The target is Esterase I from Bacteroidota.

Target sequence: MIVNFIEEACKTHKLDAKNVTLLGFSQGCILSLAVALSYPQKIKNVIGLSGYLNKDILKQDFEKQNFTGLNIYVSHGASDQIIPVEWARATAPELQRLHINFVYEEFPVGHGVSPQNFYSFRDWLKSKS

Starting minibinder sequence: MKKLILILVPKGYIKLVKKFVKEFKDPDNIFIIKIKDKKVESKKELLEFLKKLKIDNAVVEDL

Co-folded model of the target and the binder:
């Protein structure tokens, strides 16, 4: 479904299908990471905010894919009372094991996005143009 | 060609992402997918809902 929407949006609006960025917050972060690791040829960048990597919802055989073109920014609030920061911290080792280019950051907030968090991922995305 | 930015956000956090859209200069290439929120009474209920979240259950809604 999400991949089909991406394909149709790029076709209809004449967008570059090789330059797709997903920005996900909370449940959106979980889904964004899942889409990118399941279909890495469809996604260039992920900005994953206040979520985690749930391997149970990935496409079968996702580990056999080529992740070379995928870039991931993930961040989390250190005092998040909704999604435990420990679940977010477990994302980085999995991305490293898969040889995915990534950045992981924590901010001194709860379940949310501070201005410093926003400027960080905004600047990161600019560097991926 | 212009790039695509797809924003995936729970319905209850739409105001947060509208702030991000304001900071981007080209809204014509930005799309928002709303993820249905489930009303939960506890942290335990939320964590169980998140564990059951699937790629095929995401719903694209009109902005």
């Amino acid at each position: 479904m999400i991949v089909n929407f991406i394909e149709e949006a790029c076709k209809t609006h004449k967008l570059d299908a090789k330059n797709v960025t997903l920005l996900g917050f909370s449940q959106g972060c979980i889904l964004s990471l899942a889409v990118a690791l399941s279909y890495p040829q469809k996604i260039k960048n992920v900005i994953g905010l206040s979520g985690y990597l749930n391997k149970d919802i990935l496409k079968q055989d996702f580990e056999k894919q080529n992740f070379t073109g995928l870039n991931i920014y993930v961040s989390h609030g250190a005092s998040d009372q909704i999604i435990p920061v420990e679940w977010a911290r477990a994302t980085a080792p999995e991305l490293q094991r898969l040889h995915i280019n990534f950045v992981y950051e924590e901010f001194p907030v709860g379940h949310g996005v501070s201005p410093q968090n926003f400027y960080s991922f905004r600047d990161w995305l600019k560097s991926k143009s | 060609m212009k790039k695509l930015i797809l924003i995936l956000v729970p319905k209850g956090y739409i105001k947060l992402v509208k702030k991000f859209v304001k900071e981007f200069k080209d809204p014509d290439n930005i799309f928002i997918i709303k993820i249905k929120d489930k009303k939960v009474e506890s942290k335990k209920e939320l964590l169980e809902f998140l564990k059951k979240l699937k790629i095929d259950n995401a719903v694209v809604e009109d902005l």

Every structure and binding effect described here is a computational prediction, not a measurement.

Relative to the starting design, which is the first template, aspartate in place of Leu8 and valine in place of Lys54 greatly weaken the predicted association. Leu8, on the binder's first strand, forms backbone hydrogen bonds with target Leu23 and Phe25 and tucks its side chain against target Leu22, Gly28 and Leu31. Loop residue Lys54 only grazes the target. The candidate cannot be placed reliably, plausibly because burying a carboxylate among these nonpolar residues is costly.

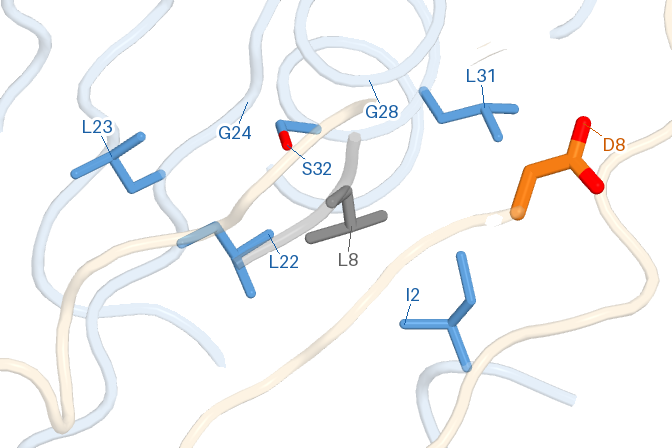
Aspartate (orange) in place of Leu8 (gray), laid onto the template's pose, with target residues including Leu22, Gly28 and Leu31 in blue. Only one of the repeated predictions is pictured each time, with dashes for its possible hydrogen bonds; only those that persist from model to model count as bonds in the text.

With phenylalanine in place of both Leu8 and Tyr13, and asparagine in place of Leu53, the binder's predicted affinity falls. Phe8 keeps the leucine's contacts and adds target Ile2, while loop residue Phe13 stays on target Phe25 and adds Val113. In the second helix, Asn53 gives up target Gln27 and Leu31. Binder Leu4 also loses target Ile6 and Cys10, suggesting that the strand sits differently.

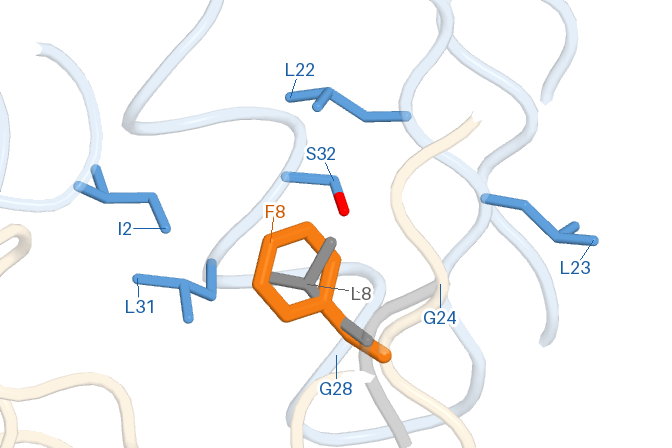
Phenylalanine in place of Leu8, beside target Ile2, Leu22, Gly28 and Leu31.

The candidate with valine in place of Leu4 and tyrosine in place of Leu8 shows a large loss in computed affinity. In the template, Leu4 lies against target Ile6, Cys10, Leu15 and Val20. The binder now shifts, and neither mutated position holds a lasting contact, even through its backbone. A bulky ring at position 8, a shorter side chain at position 4, or both may disrupt the strand pairing.

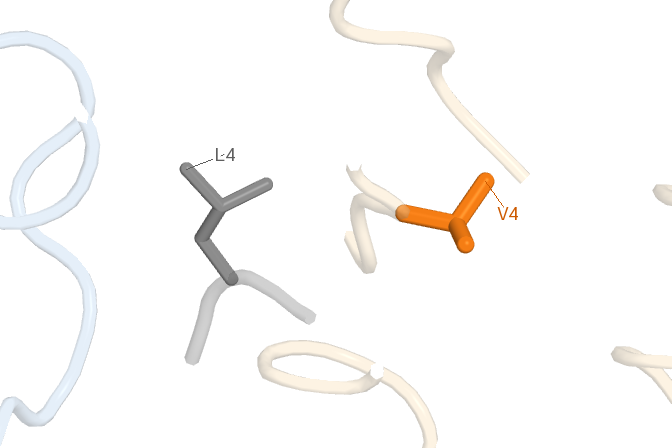
Valine in place of Leu4, with the template laid onto the new pose and no target residue near enough to be drawn.

With lysine in place of Leu4 and arginine in place of Lys43, the modelled affinity appears lower than the template's. Lys4 retains the backbone bonds to target Asn19 and Thr21, but of the leucine's nonpolar partners only Leu15 remains. In the second helix, Arg43 leaves target Gln81 for Pro84 and a hydrogen bond to the Ile82 backbone. A charge in the hydrophobic patch around position 4 is the likelier cause of the loss.

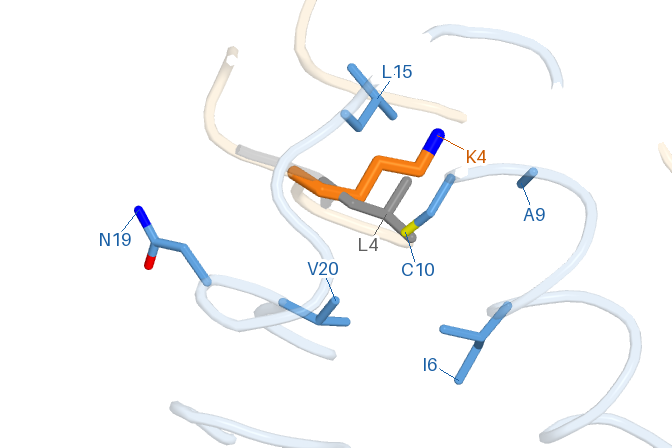
Lysine in place of Leu4, near target Ile6, Cys10, Leu15 and Val20.

Introducing asparagine in place of Lys2 and leucine in place of Ile55 leaves the predicted affinity essentially unchanged. Both sit in binder loops. Position 2 bonds to target Asp16 through its backbone, which asparagine also supplies. Leu55 settles against target Ala34 and Val35, where isoleucine only brushes the surface, without evident benefit.

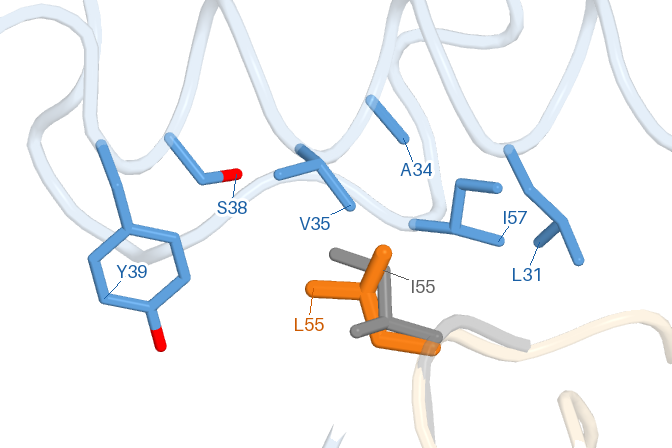
Leucine in place of Ile55, near target Leu31, Ala34 and Val35.

Relative to the template, valine in place of both Leu53 and Ala58, with methionine in place of Val60, does not appreciably alter the computed association. Val53 keeps target Leu31 and trades Gln27 for Ile57. On the binder's third strand, Val58 moves from target Ile2 to Leu31, and Met60 stays on target Phe5. These largely nonpolar contacts seem interchangeable.

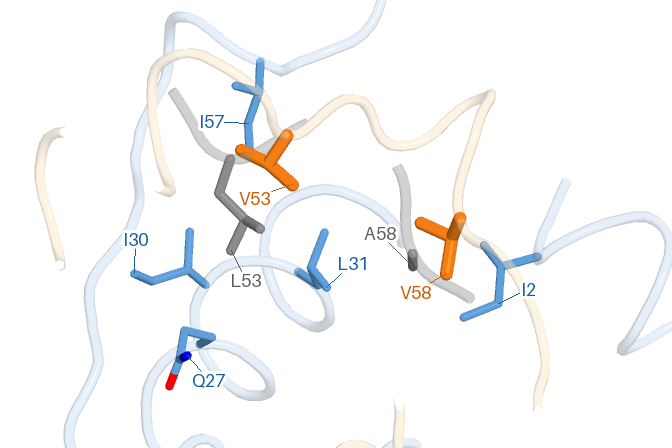
Valine in place of Leu53 and of Ala58, with target Ile2, Gln27, Leu31 and Ile57.

With phenylalanine in place of Leu8 and Tyr13, and Leu53 left intact, the predicted affinity falls. Phe8 keeps the leucine's partners and Phe13 adds target Val113, but binder Leu4 again loses target Ile6 and Cys10. Asn53 is therefore not needed for a loss. Crowding by a ring near target Gly28 would fit the Tyr8 result, although Phe13 may contribute.

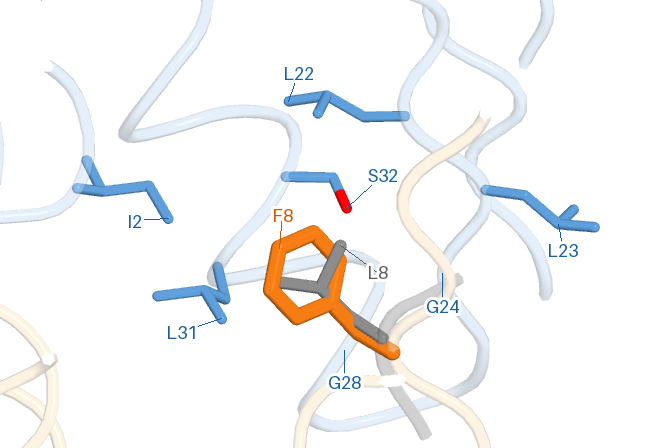
Phenylalanine in place of Leu8, among target Leu22, Gly28 and Leu31.

The candidate with phenylalanine in place of Ile30 and glycine in place of Val40 shows a gain in predicted affinity. Neither original residue touches the target consistently. Phe30, on the second strand, now rests against target His13 and Leu15, while Gly40 remains unengaged in its loop. The pose shifts, bringing binder Phe20 to target Leu49 and drawing binder Leu4 away from target Ile6 and Cys10. The added ring, a more flexible loop, or both may be responsible. This candidate becomes the template.

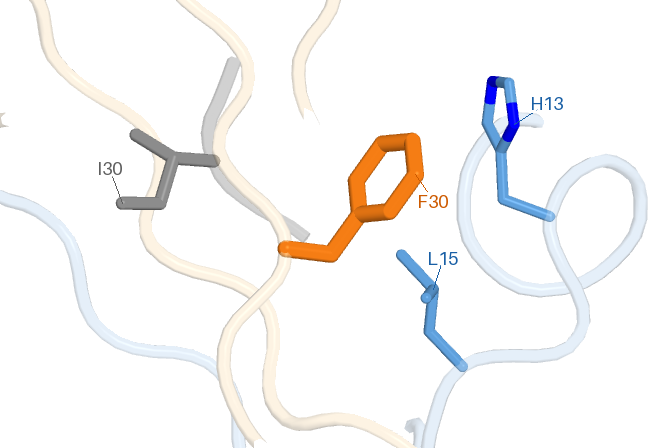
Phenylalanine in place of Ile30, beside target His13 and Leu15.

With tryptophan in place of Lys19 and phenylalanine in place of Glu61, the modelled affinity is higher than that of the new template. In the first helix, Lys19 touches target Phe118, whereas the broad indole spans Pro115, Phe118 and Tyr119. Position 61, on the third strand, meets target Phe5 before and after. Binder Phe20 also gains target Leu125, and binder Glu23 forms a salt bridge with target Lys126. Fuller coverage by the helix may explain the gain, but neither mutation is tested alone. Both are carried forward.

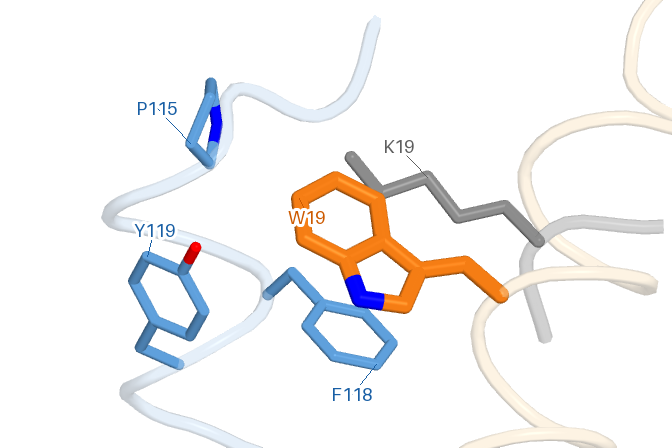
Tryptophan in place of Lys19, with target Pro115, Phe118 and Tyr119.

Introducing alanine in place of Val9, proline in place of Leu16 and glutamate in place of Phe61 increases the predicted affinity. Ala9, on the first strand, sits against target Phe25, which valine hardly reaches. Pro16, in the first helix, retains target Phe25 and Val113, and Glu61 retains target Phe5. Binder Tyr13 gains target Ser26, and its hydrogen bond moves from the backbone of target His111 to the side chain. Smaller residues may allow a closer fit around target Phe25. All three mutations enter the template.

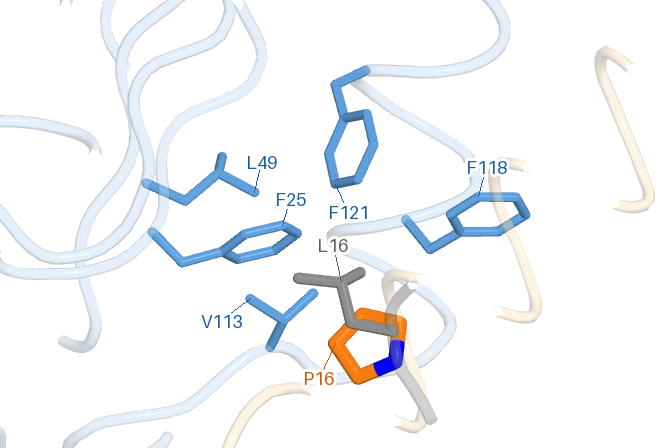
Proline in place of Leu16, near target Phe25, Val113 and Phe118.

Relative to this template, serine in place of Leu8 and glutamine in place of Tyr13 leave the computed association about the same. Ser8 loses target Gly28 but preserves the backbone bonds. Gln13 keeps only target Phe25, giving up contacts that include the His111 hydrogen bond. In this template, position 8 apparently does not need leucine, which fits bulk or charge being the earlier problem.

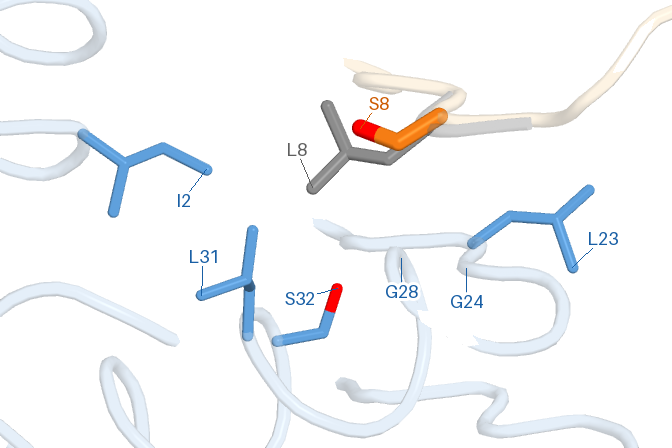
Serine in place of Leu8, near target Leu23, Gly24, Gly28 and Leu31.

With histidine in place of Lys3 and glutamine in place of Phe30, the predicted affinity stays about where it was. His3, on the first strand, remains against target Asn19 and adds a hydrogen bond to it. Gln30 reaches target His13 and Leu15 just as phenylalanine does, so an aromatic ring seems unnecessary there.

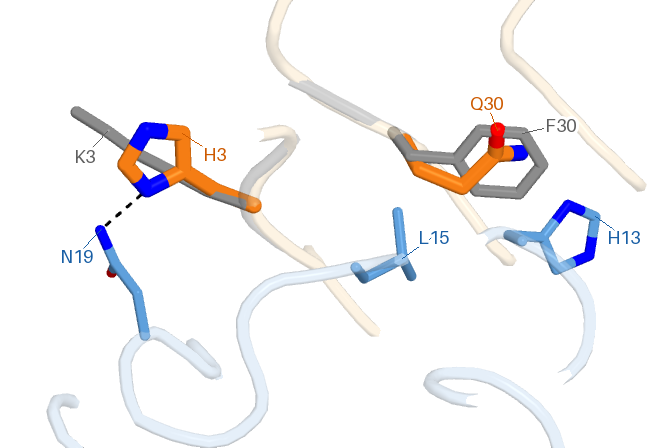
Glutamine in place of Phe30 and histidine in place of Lys3, with target His13, Leu15 and Asn19.

The candidate with tyrosine in place of Lys34 and aspartate in place of Glu61 shows a loss in computed affinity. Lys34, on the second strand, and Glu61 both lie against target Phe5, and neither replacement maintains a target contact. Binder Leu6 loses that ring too, although binder Val60 and Leu63 pick it up. The flexible methylene chains of lysine and glutamate may fit it better than a rigid tyrosine or a short aspartate. The template is retained.

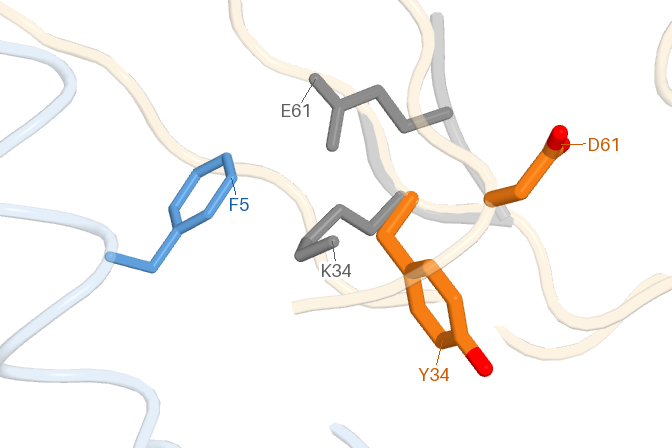
Tyrosine in place of Lys34 and aspartate in place of Glu61, with target Phe5.

With alanine in place of Leu6 and glutamate in place of Trp19, the modelled affinity seems the same as the template's. Ala6, on the first strand, loses target Ile6 and Leu22 but keeps Phe5 and the backbone bonds to Thr21 and Leu23. Glu19 loses target Ser114 and Pro115 but keeps Phe118. The contacts do not explain why the reduced packing costs so little.

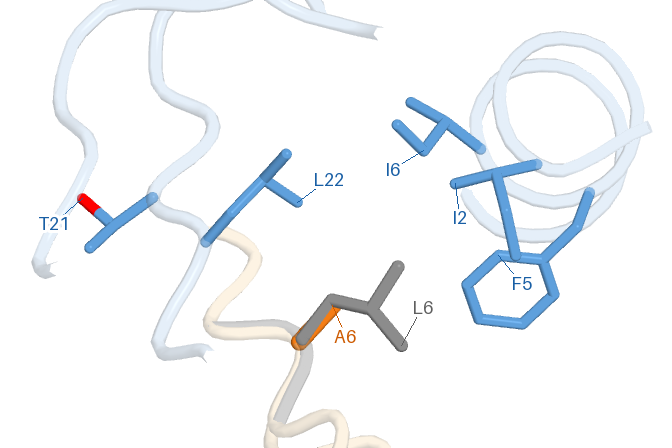
Alanine in place of Leu6, near target Phe5, Ile6 and Leu22.

Introducing alanine in place of Lys2 and isoleucine in place of Phe30 leaves the predicted affinity largely unchanged. Ala2 preserves the backbone bond to target Asp16, and Ile30 holds target Leu15 while losing His13. Since isoleucine is the starting residue, the earlier gain cannot simply be assigned to the Phe30 ring.

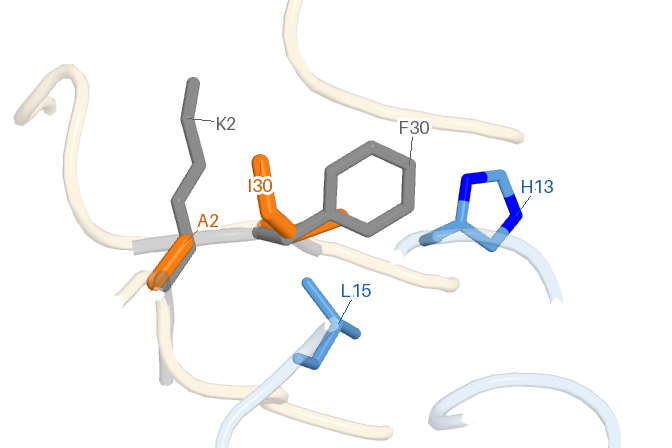
Alanine in place of Lys2 and isoleucine in place of Phe30, with target His13 and Leu15.

Relative to the template, lysine in place of Trp19 and isoleucine in place of Phe24 do not noticeably alter the predicted association. Lys19 keeps target Phe118 and exchanges Ser114 and Pro115 for packing and a hydrogen bond with Tyr119. In the same helix, Ile24 keeps target Arg122 but loses Leu125 and Lys126, while binder Glu23 gains a salt bridge with target Arg122. The new polar contacts may offset the lost packing.

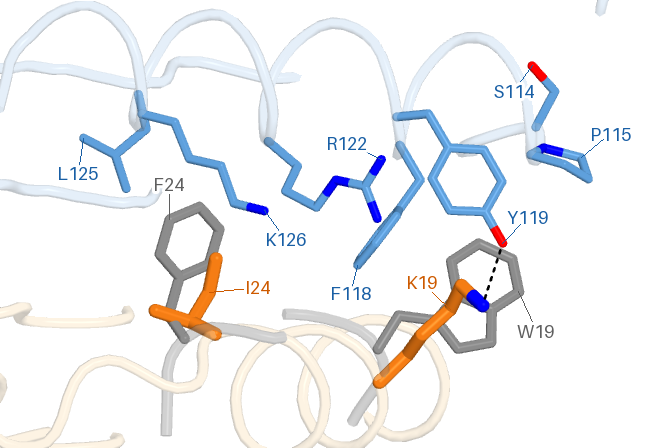
Lysine in place of Trp19 and isoleucine in place of Phe24, with target Phe118, Tyr119, Arg122 and Leu125.

The best design in the series is thus the standing template, with alanine in place of Val9, proline in place of Leu16, tryptophan in place of Lys19, phenylalanine in place of Ile30 and glycine in place of Val40. Its interface is modelled with confidence, and its predicted binding is far better than that of the start.

Final sequence: MKKLILILAPKGYIKPVKWFVKEFKDPDNFFIIKIKDKKGESKKELLEFLKKLKIDNAVVEDL

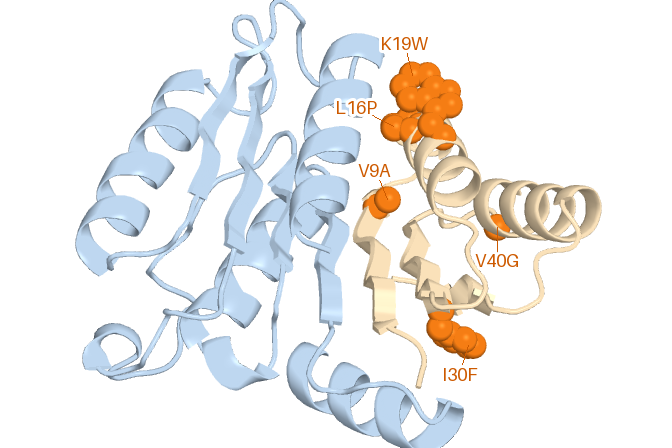
The final complex, with the target in pale blue, the binder in pale orange and side chains that differ from the start as orange spheres.

The predictions favor a binder whose first strand pairs, through the backbone at positions 4, 6 and 8, with target Asn19, Thr21, Leu23 and Phe25. Leucine is the best-supported residue at position 4, while position 6 accepts leucine or alanine and position 8 leucine or serine. Around target Phe25, the favored combination has compact residues, Ala9 and Pro16. The first helix covers target Phe118, Phe121 and Leu125 with Phe20 and offers Glu23 to target Lys126, though neither binder residue is varied here. Long, flexible side chains at positions 34 and 61 appear to suit target Phe5, and phenylalanine also serves at 61. Binder positions 2, 19 and 30 tolerate varied chemistry.

Judging from candidates that each carry several mutations, the predictions argue against an aromatic ring or aspartate at position 8, lysine and possibly valine at position 4, and tyrosine at 34 combined with aspartate at 61.